User: What chemical problem does this site on the HTH merR-type domain-containing protein from Lentilactobacillus pose for an antibody Fv?

Target: MKLTLNETAARFNVTPAVIDDYIKNGLVPSRTDATAVADFDETDMYWMDMVHCFIENGSSIDDVKQLIKHCNI

Starting Fv: VH: QVQLVQSGAEVKKPGASVKVSCKASGYTFNELAFVWVRQAPGQGLEWMGDLYPVLGVSFYSENFKGRVTMTRDTSTSTVYMELSSLRSEDTAVYYCARQDSKNPYNFHWGQGTLVTVSS VL: DIQMTQSPSSLSASVGDRVTITCQASQDIDYFLSWYQQKPGKAPKLLIYYADNLEDGVPSRFSGSGSGQDYTLTISSLQPEDFATYYCLQQYKGRWTFGQGTKLEIK

Structure prediction before any mutation:
């Protein structure tokens, strides 16, 4: 599966800018290249769904960034 | 792959609590979740909740609202599930599982812990 | 919580048959639907994830389809080793619901 930025944003009912911000802020563990804002796969869908949930449940952007940093060490 | 070793079988009376441990020896907690799933004898799988241990964020099934708590101990790489106000219908095998590093839709399962609730 | 209604509860079929199992969610789960196989005394094994993606090492006779609220697992040519109980699992927004399971018996 390969989804565009727009198709991905539509699946989460957000603007493409939200998805782009998630990627460029390093919030999606399956996306290590902050410039790779296309060709989203099923692993990306999982983590975007979870990141969106963490933020909606009151986690800050900085908290989610800390999760990702610990995962890479 | 990481191995998950759960605490031993328990026999409890109605109204009591049980706390099951799940040790992931040699595993440093990361973005991957731990989940708890139970299976009553002859019944299907039932999700209890998941814990993202670095953030300490948990999602709990509404079926257990207020009765289940999931915690972790980073220093021992151990996660815990505590179920309170036990009833006979809570008799089940309780499994912990950790997300697979390659595919977050997949899991590595512990051996299960039989909890028997009887008067 | 999202409710998952799995059909049928049990099914008997012959080797070589085409088998379908369905799950219906109480709301749109946006492809966050997986299929698991469980044999007695064993941990569940992932077959299909994100509606239609085959997990590595799973035979191609297994396939998934669906969207929105309605999802299907198909076994195109049933084999003796496919005797098991099958579960759908929704994982939308960090919350899970298993279907009640389908026991598949081989005649």
């Amino acid at each position: 599966m390969k989804l565009t930025l727009n198709e991905t944003a539509a699946r989460f009912n957000v603007t493409p800018a939200v998805i782009d911000d998630y990627i460029k802020n390093g919030l999606v563990p399956s996306r290590t290249d902050a410039t790779a804002v296309a060709d989203f796969d099923e692993t990306d869908m999982y983590w975007m769904d979870m990141v969106h949930c963490f933020i909606e449940n009151g986690s800050s952007i900085d908290d989610v960034k800390q999760l990702i940093k610990h995962c890479n060490i | 792959q990481v191995q998950l070793v759960q605490s031993g079988a328990e026999v409890k009376k109605p109204g009591a609590s049980v706390k099951v441990s799940c040790k992931a020896s040699g595993y440093t907690f990361n973005e991957l979740a731990f989940v708890w799933v139970r299976q009553a004898p002859g019944q299907g799988l039932e999700w209890m909740g998941d814990l993202y241990p670095v953030l300490g964020v948990s999602f709990y099934s509404e079926n257990f609202k207020g009765r289940v708590t999931m915690t972790r101990d980073t220093s021992t790489s151990t996660v815990y599930m505590e179920l309170s106000s036990l009833r006979s219908e809570d008799t089940a095998v309780y499994y912990c599982a950790r997300q697979d590093s390659k595919n977050p839709y997949n899991f590595h399962w512990g051996q299960g812990t039989l909890v028997t609730v009887s008067s | 919580d999202i409710q998952m209604t799995q059909s049928p509860s049990s099914l008997s079929a012959s080797v070589g048959d085409r088998v379908t199992i369905t799950c219906q969610a109480s709301q749109d789960i946006d492809y966050f639907l997986s299929w698991y196989q469980q044999k007695p005394g064993k941990a569940p094994k992932l077959l299909i994830y994100y509606a239609d993606n085959l997990e590595d090492g799973v035979p191609s006779r297994f396939s998934g389809s669906g969207s929105g609220q309605d999802y299907t697992l198909t076994i195109s040519s049933l084999q003796p080793e496919d005797f098991a109980t099958y579960y759908c699992l929704q994982q939308y927004k960090g919350r899970w619901t298993f279907g009640q399971g389908t026991k598949l018996e081989i005649k």

Reply: The site is mostly helical and mixes aromatic and aliphatic side chains with charged ones, so a binder must cover greasy surface without stranding charges. All structures and effects here are computed by comparing modelled interfaces, not measured. H: marks the heavy chain, L: the light chain, and unprefixed residues are the target's, with each chain numbered sequentially.

User: How does H:E31->L/L:N53->Y stack up against the starting sequence?

Reply: Behind it in predicted binding. In CDR-H1, H:E31 lies against W47, L67 and C71, whereas leucine meets P29 instead. In CDR-L2, tyrosine trades the hydrogen bond to E42 for one to the M1 backbone. Either shift could be costly.

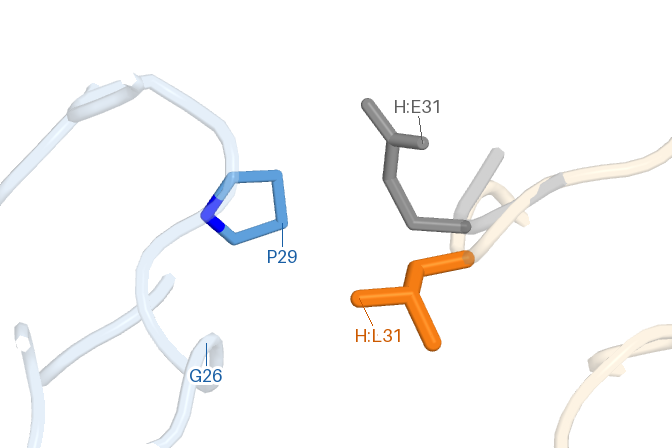
H:E31->L near G26 and P29, with the old binder overlaid on the new pose (old side chain gray, new orange, target residues blue). Dashes in these pictures mark polar contacts in a single prediction; a bond that most other predictions lack is treated as absent in the text.

User: What does H:F59->Y/L:D30->T do to binding?

Reply: It enhances predicted binding, and this becomes the parent sequence. L:T30 in CDR-L1 rests on R11, which aspartate only grazes. Yet H:Y59 in CDR-H2 keeps F54 while losing M50 and C53, so the contacts do not clearly explain the gain.

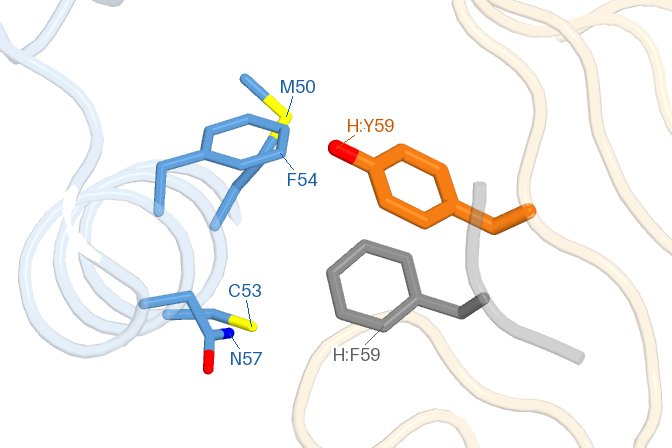
H:F59->Y beside M50, C53, F54 and N57.

User: Does H:F29->S/L:Q91->S/L:K93->L enhance binding?

Reply: No, it reduces modelled binding. Positions H:29 and L:91 make little or no contact either way. In CDR-L3, leucine keeps the backbone hydrogen bond to D49 but gives up lysine's C53 contact and E56 salt bridge. Finding no replacement partners in this pose may be the cost.

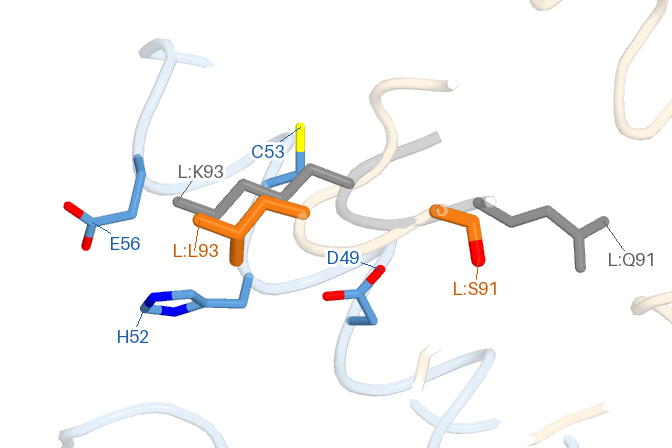
L:K93->L/L:Q91->S near D49, H52, C53 and E56.

User: Would you expect H:F29->S/H:E31->I/H:Y59->F to help the binder engage?

Reply: Yes, it should help, and all three changes carry forward. The restored H:F59 spans C53, F54 and N57. H:S29 makes no steady contact and H:I31 only brushes C71, but neighbouring H:N30 and H:L32 gain C71 and L67 respectively. Better seating of both loops is plausible, though no change is isolated.

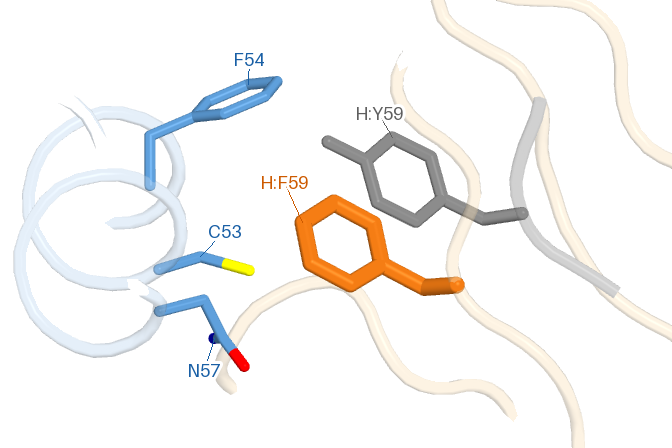
H:Y59->F beside C53, F54 and N57.

User: Sort H:I31->F/H:Q99->E into stronger binder, weaker binder or no change.

Reply: Weaker binder, by prediction. H:F31 reaches W47, F54, L67 and I68, and H:E99 in CDR-H3 keeps the hydrogen bond to Y46, but L:K93 loses its E56 salt bridge. Extra packing may not repay placing a charge within the interface.

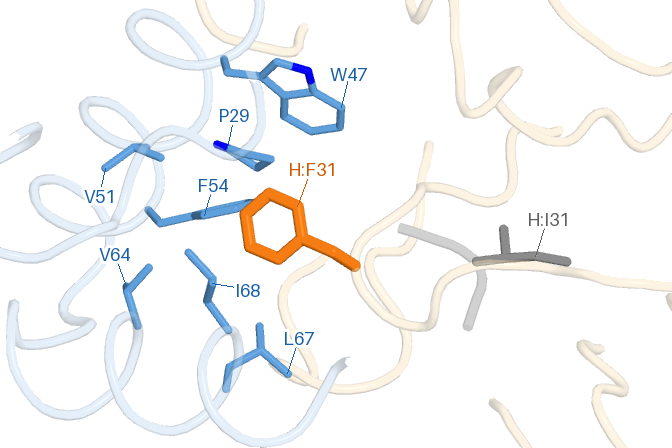
H:I31->F near W47, F54, L67 and I68, with the old binder overlaid on the new pose.

User: Is H:P104->I/H:Y105->T/L:Y31->R better, worse or the same as the parent sequence?

Reply: Worse, as modelled. In CDR-H3, isoleucine swaps proline's T43 contact for W47, while threonine loses tyrosine's hydrogen bonds to the E42 and Y46 backbones. L:R31 also puts a positive charge beside R11, where a ring had packed, probably adding repulsion.

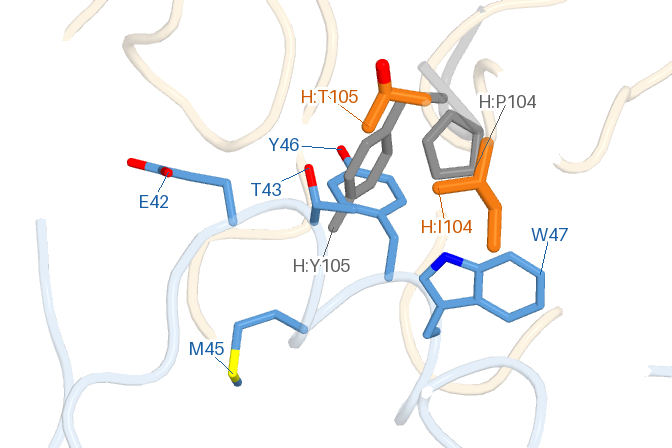
H:P104->I/H:Y105->T near E42, T43, Y46 and W47.

User: How does H:P104->K/H:Y105->V/L:Y49->R compare with the parent sequence?

Reply: It is predicted to fall far behind. H:K104 and H:V105 retain only Y46, and framework residue L:R49 loses tyrosine's contact with E42, forming no steady salt bridge despite the opposite charge. Stripping both rings from E42 probably hurts.

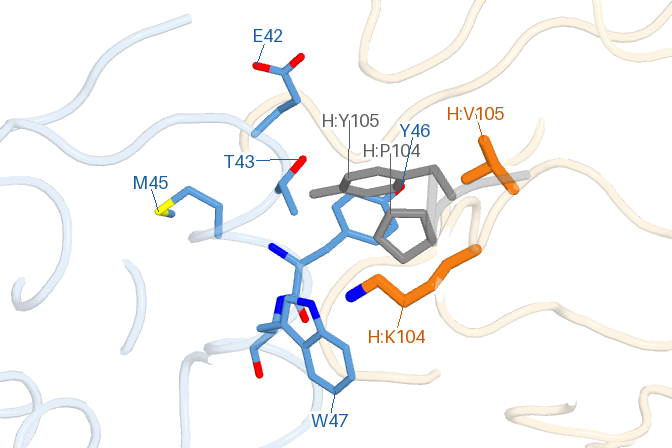
H:P104->K/H:Y105->V near E42, T43 and Y46.

User: Explain what H:L32->S/L:Y50->Q does to binding.

Reply: It severely impairs predicted binding. In the parent sequence, H:L32 nestles among W47, L67, C71 and I73, while L:Y50 covers M1, E42 and M45 and hydrogen-bonds to R11. The variant has no reliable placement, perhaps because polar replacements cannot cover these largely greasy patches.

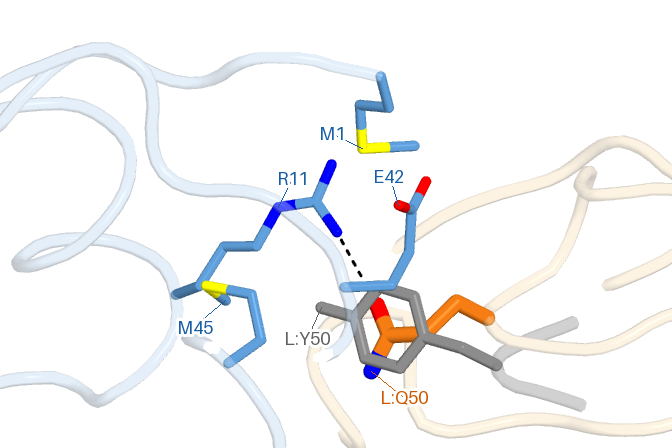
L:Y50->Q with M1, R11, E42 and M45.

User: Does H:Y52->D/H:Y105->H improve binding?

Reply: No, expected binding drops sharply. H:Y52 in CDR-H2 lies on M50 and F54, but aspartate engages neither, and H:F59 loses F54 too. H:H105 preserves much of tyrosine's role, missing the Y46 backbone bond, so charge beside the hydrophobic patch seems the likelier culprit.

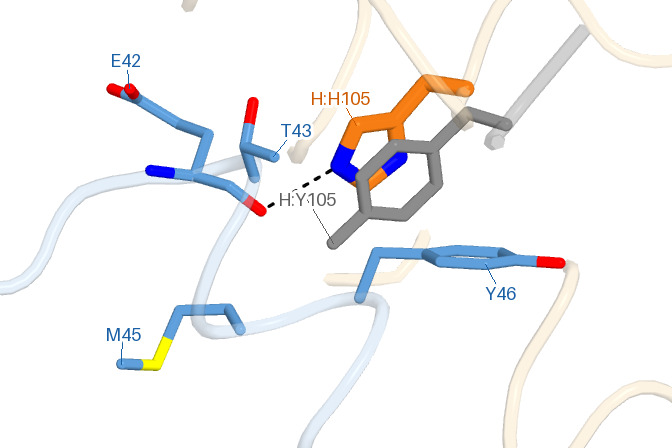
H:Y105->H near E42, T43, M45 and Y46.

User: Should H:L55->V/H:F59->L/L:Y31->F help engagement?

Reply: No, it should hinder it. The shorter H:V55 keeps F54 and L67 but misses D63, and H:L59 loses hold of C53, F54 and N57. L:F31 still rests on R11, so reduced reach in CDR-H2 is the probable cause.

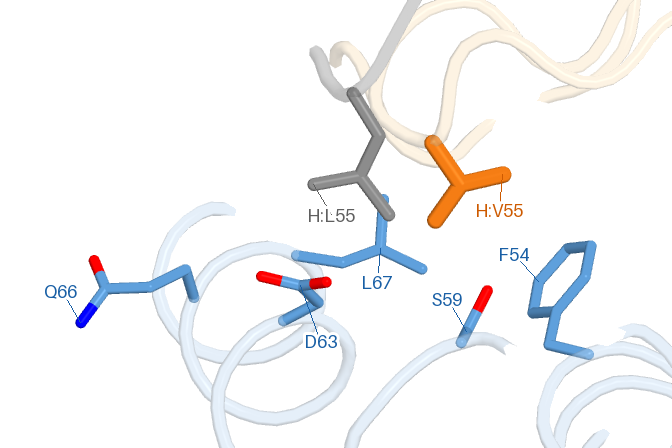
H:L55->V near F54, D63 and L67.

User: Which bin suits H:Y52->I/H:Y105->A/L:Y50->F: stronger, weaker or no change?

Reply: A much weaker predicted binder. H:I52 leaves M50 and F54, suggesting that hydrophobicity alone cannot replace the ring. H:A105 loses E42 and the backbone hydrogen bonds, while L:F50 keeps its packing but has no hydroxyl for R11.

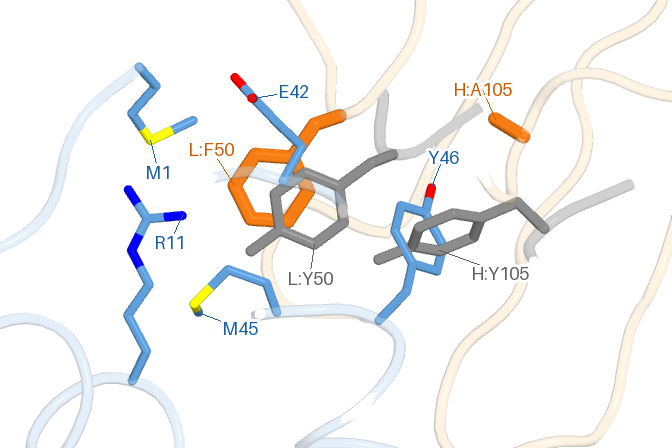
L:Y50->F/H:Y105->A near M1, R11, E42, M45 and Y46.

User: Is H:L32->I/L:Y50->L/L:K93->Y better, worse or the same?

Reply: Far worse, by prediction. H:I32 loses L67 and I73, and L:L50 keeps only E42. L:Y93 exchanges the E56 salt bridge for packing on H52 and C53. The first two stay nonpolar yet cover less, so shape appears to matter.

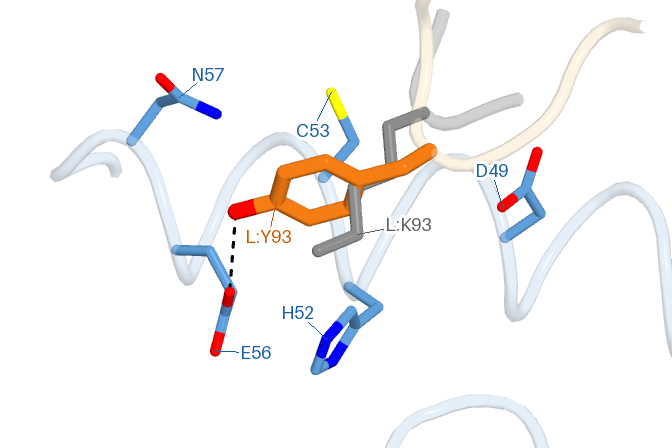
L:K93->Y near D49, H52, C53 and E56.

User: How does L:T30->D/L:F32->S/L:K93->L stack up?

Reply: Ahead in predicted binding, making it the new parent sequence. L:S32 gives up the ring's contacts with F12, M45 and D49 and hydrogen-bonds to R11. L:L93 leaves D49 and E56 for R11, F12 and H52, while L:D30, like threonine here, hardly meets R11. The same leucine appears in an earlier losing variant, so shrinking L:32 may be what lets it reach new partners.

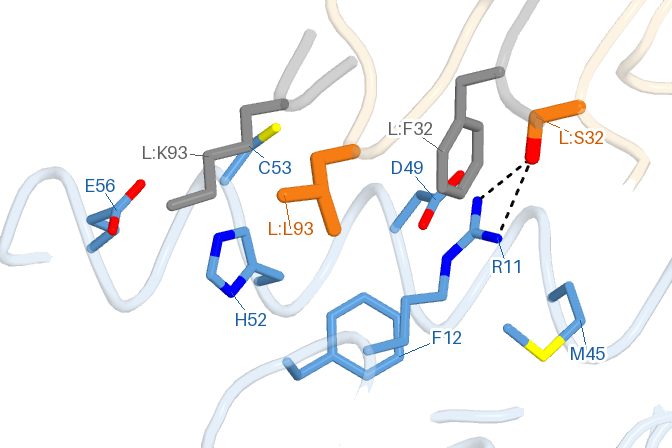
L:K93->L/L:F32->S near R11, F12, D49, H52 and E56.

User: What effect does H:N30->T/H:F59->Q have?

Reply: It impairs modelled binding. H:T30 loses C71, and H:Q59 merely skims C53 where the ring also covered F54 and N57. H:I31 gains contacts, but H:L32 slips off W47, M50 and L67, so the hydrophobic fit seems to loosen.

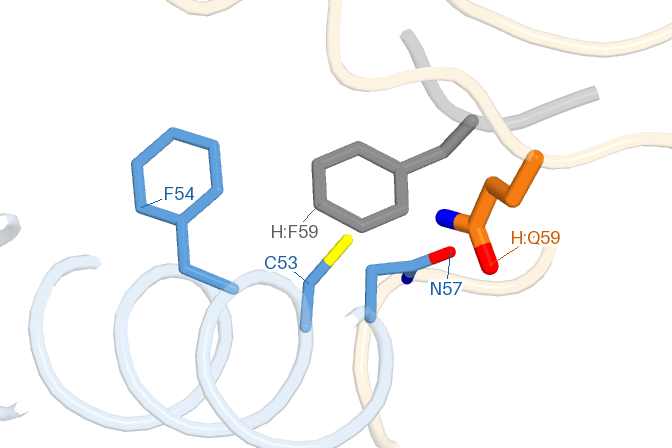
H:F59->Q beside C53, F54 and N57.

User: Does H:V57->K/L:Q91->S enhance binding?

Reply: No, predicted binding is about unchanged, so the parent sequence stays. H:K57 keeps valine's F54 contact and adds a hydrogen bond to the N57 backbone, with no clear benefit. Position L:91 remains marginal to D49.

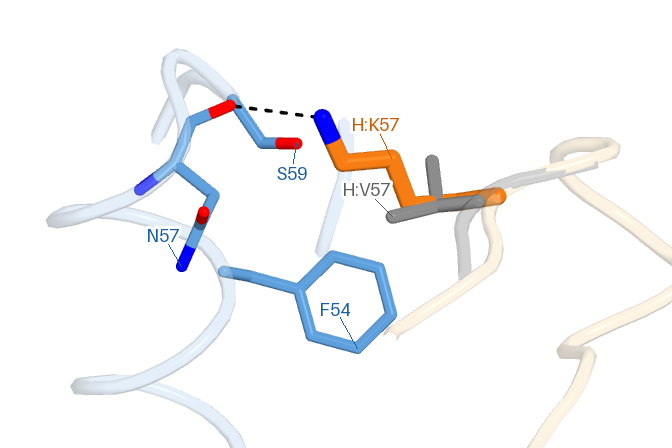
H:V57->K near F54, N57 and S59.

User: Would you expect H:Y52->F/H:Y105->F/L:Y31->G to help?

Reply: No, it should hinder engagement. Both phenylalanines preserve their packing, but H:F105 cannot hydrogen-bond to the E42 backbone. L:G31 gives up the tyrosine's current hold on M1 and L3. Either loss could account for it.

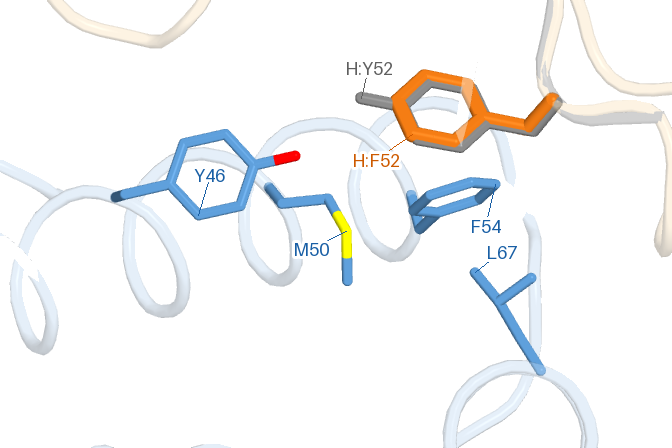
H:Y52->F near Y46, M50, F54 and L67.

User: Sort H:Y52->S/H:L55->F/L:G94->N into the same bins.

Reply: A far weaker predicted binder, with no dependable pose to inspect. Serine removes the ring from M50 and F54, phenylalanine may crowd leucine's place by F54, D63 and L67, and asparagine adds bulk near D49 and C53. Their effects cannot be separated.

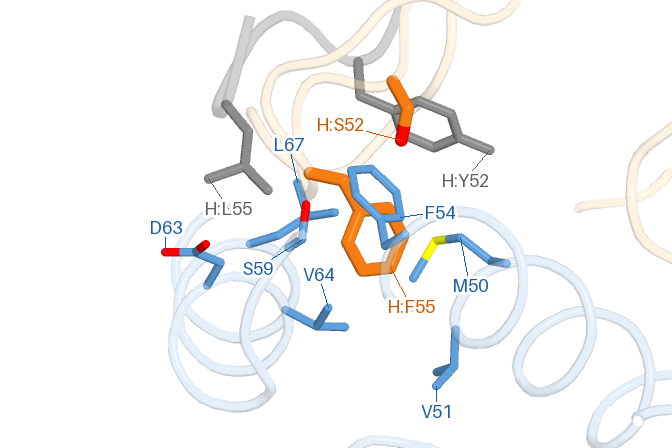
H:L55->F/H:Y52->S near M50, F54, D63 and L67, with the variant overlaid on the earlier design's pose.

User: Is H:N30->P/L:D52->V/L:N53->H better, worse or the same?

Reply: Far worse, as computed. H:P30 moves from C71 to H70, L:V52 stays peripheral to M1, and L:H53 gains a hydrogen bond to E42 as L:Y49 loses that residue. These shifts hardly explain so large a drop, though proline might strain CDR-H1.

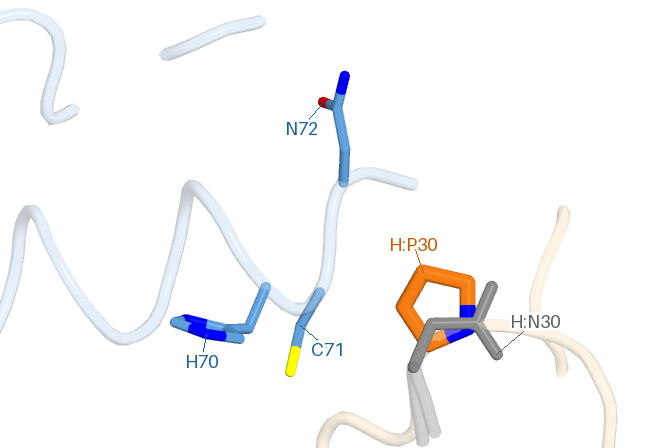
H:N30->P near H70, C71 and N72.

User: Which design is best overall?

Reply: The one carrying H:F29->S/H:E31->I/L:F32->S/L:K93->L, with a confidently modelled interface and far better predicted binding than the start.

Final Fv: VH: QVQLVQSGAEVKKPGASVKVSCKASGYTSNILAFVWVRQAPGQGLEWMGDLYPVLGVSFYSENFKGRVTMTRDTSTSTVYMELSSLRSEDTAVYYCARQDSKNPYNFHWGQGTLVTVSS VL: DIQMTQSPSSLSASVGDRVTITCQASQDIDYSLSWYQQKPGKAPKLLIYYADNLEDGVPSRFSGSGSGQDYTLTISSLQPEDFATYYCLQQYLGRWTFGQGTKLEIK

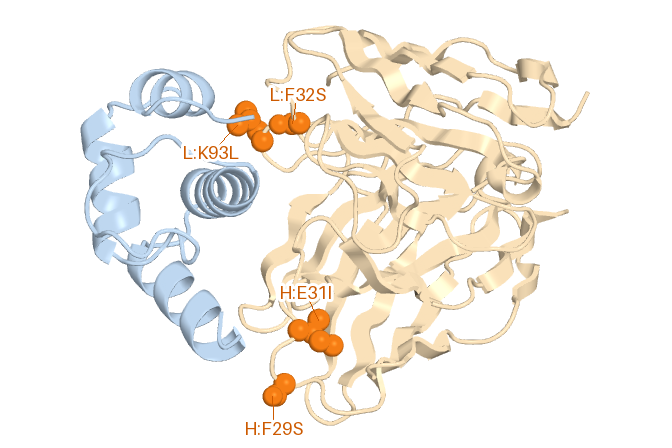
The final complex, with the target pale blue, the binder pale orange and side chains that differ from the start as orange spheres.

User: What does this target want from a binder?

Reply: Every trial combines changes, so single-position preferences are inferences. The predictions favor well-fitted nonpolar cover for W47, M50, F54 and L67: leucines at H:32 and H:55, and aromatic rings at H:52 and H:59. Around E42 and Y46 they favor tyrosines at H:105, L:49 and L:50, with H:105 bonding to target backbone, supported by H:P104 and a neutral H:Q99. Near R11 and F12 they favor a small polar L:S32 paired with L:L93, while L:Y31 covers M1 and L3 and H:N30 meets C71.

They disfavor shrinking the central aromatics, placing charge against the hydrophobic patch, and putting a positive side chain beside R11. Added contacts alone do not reliably improve predicted binding.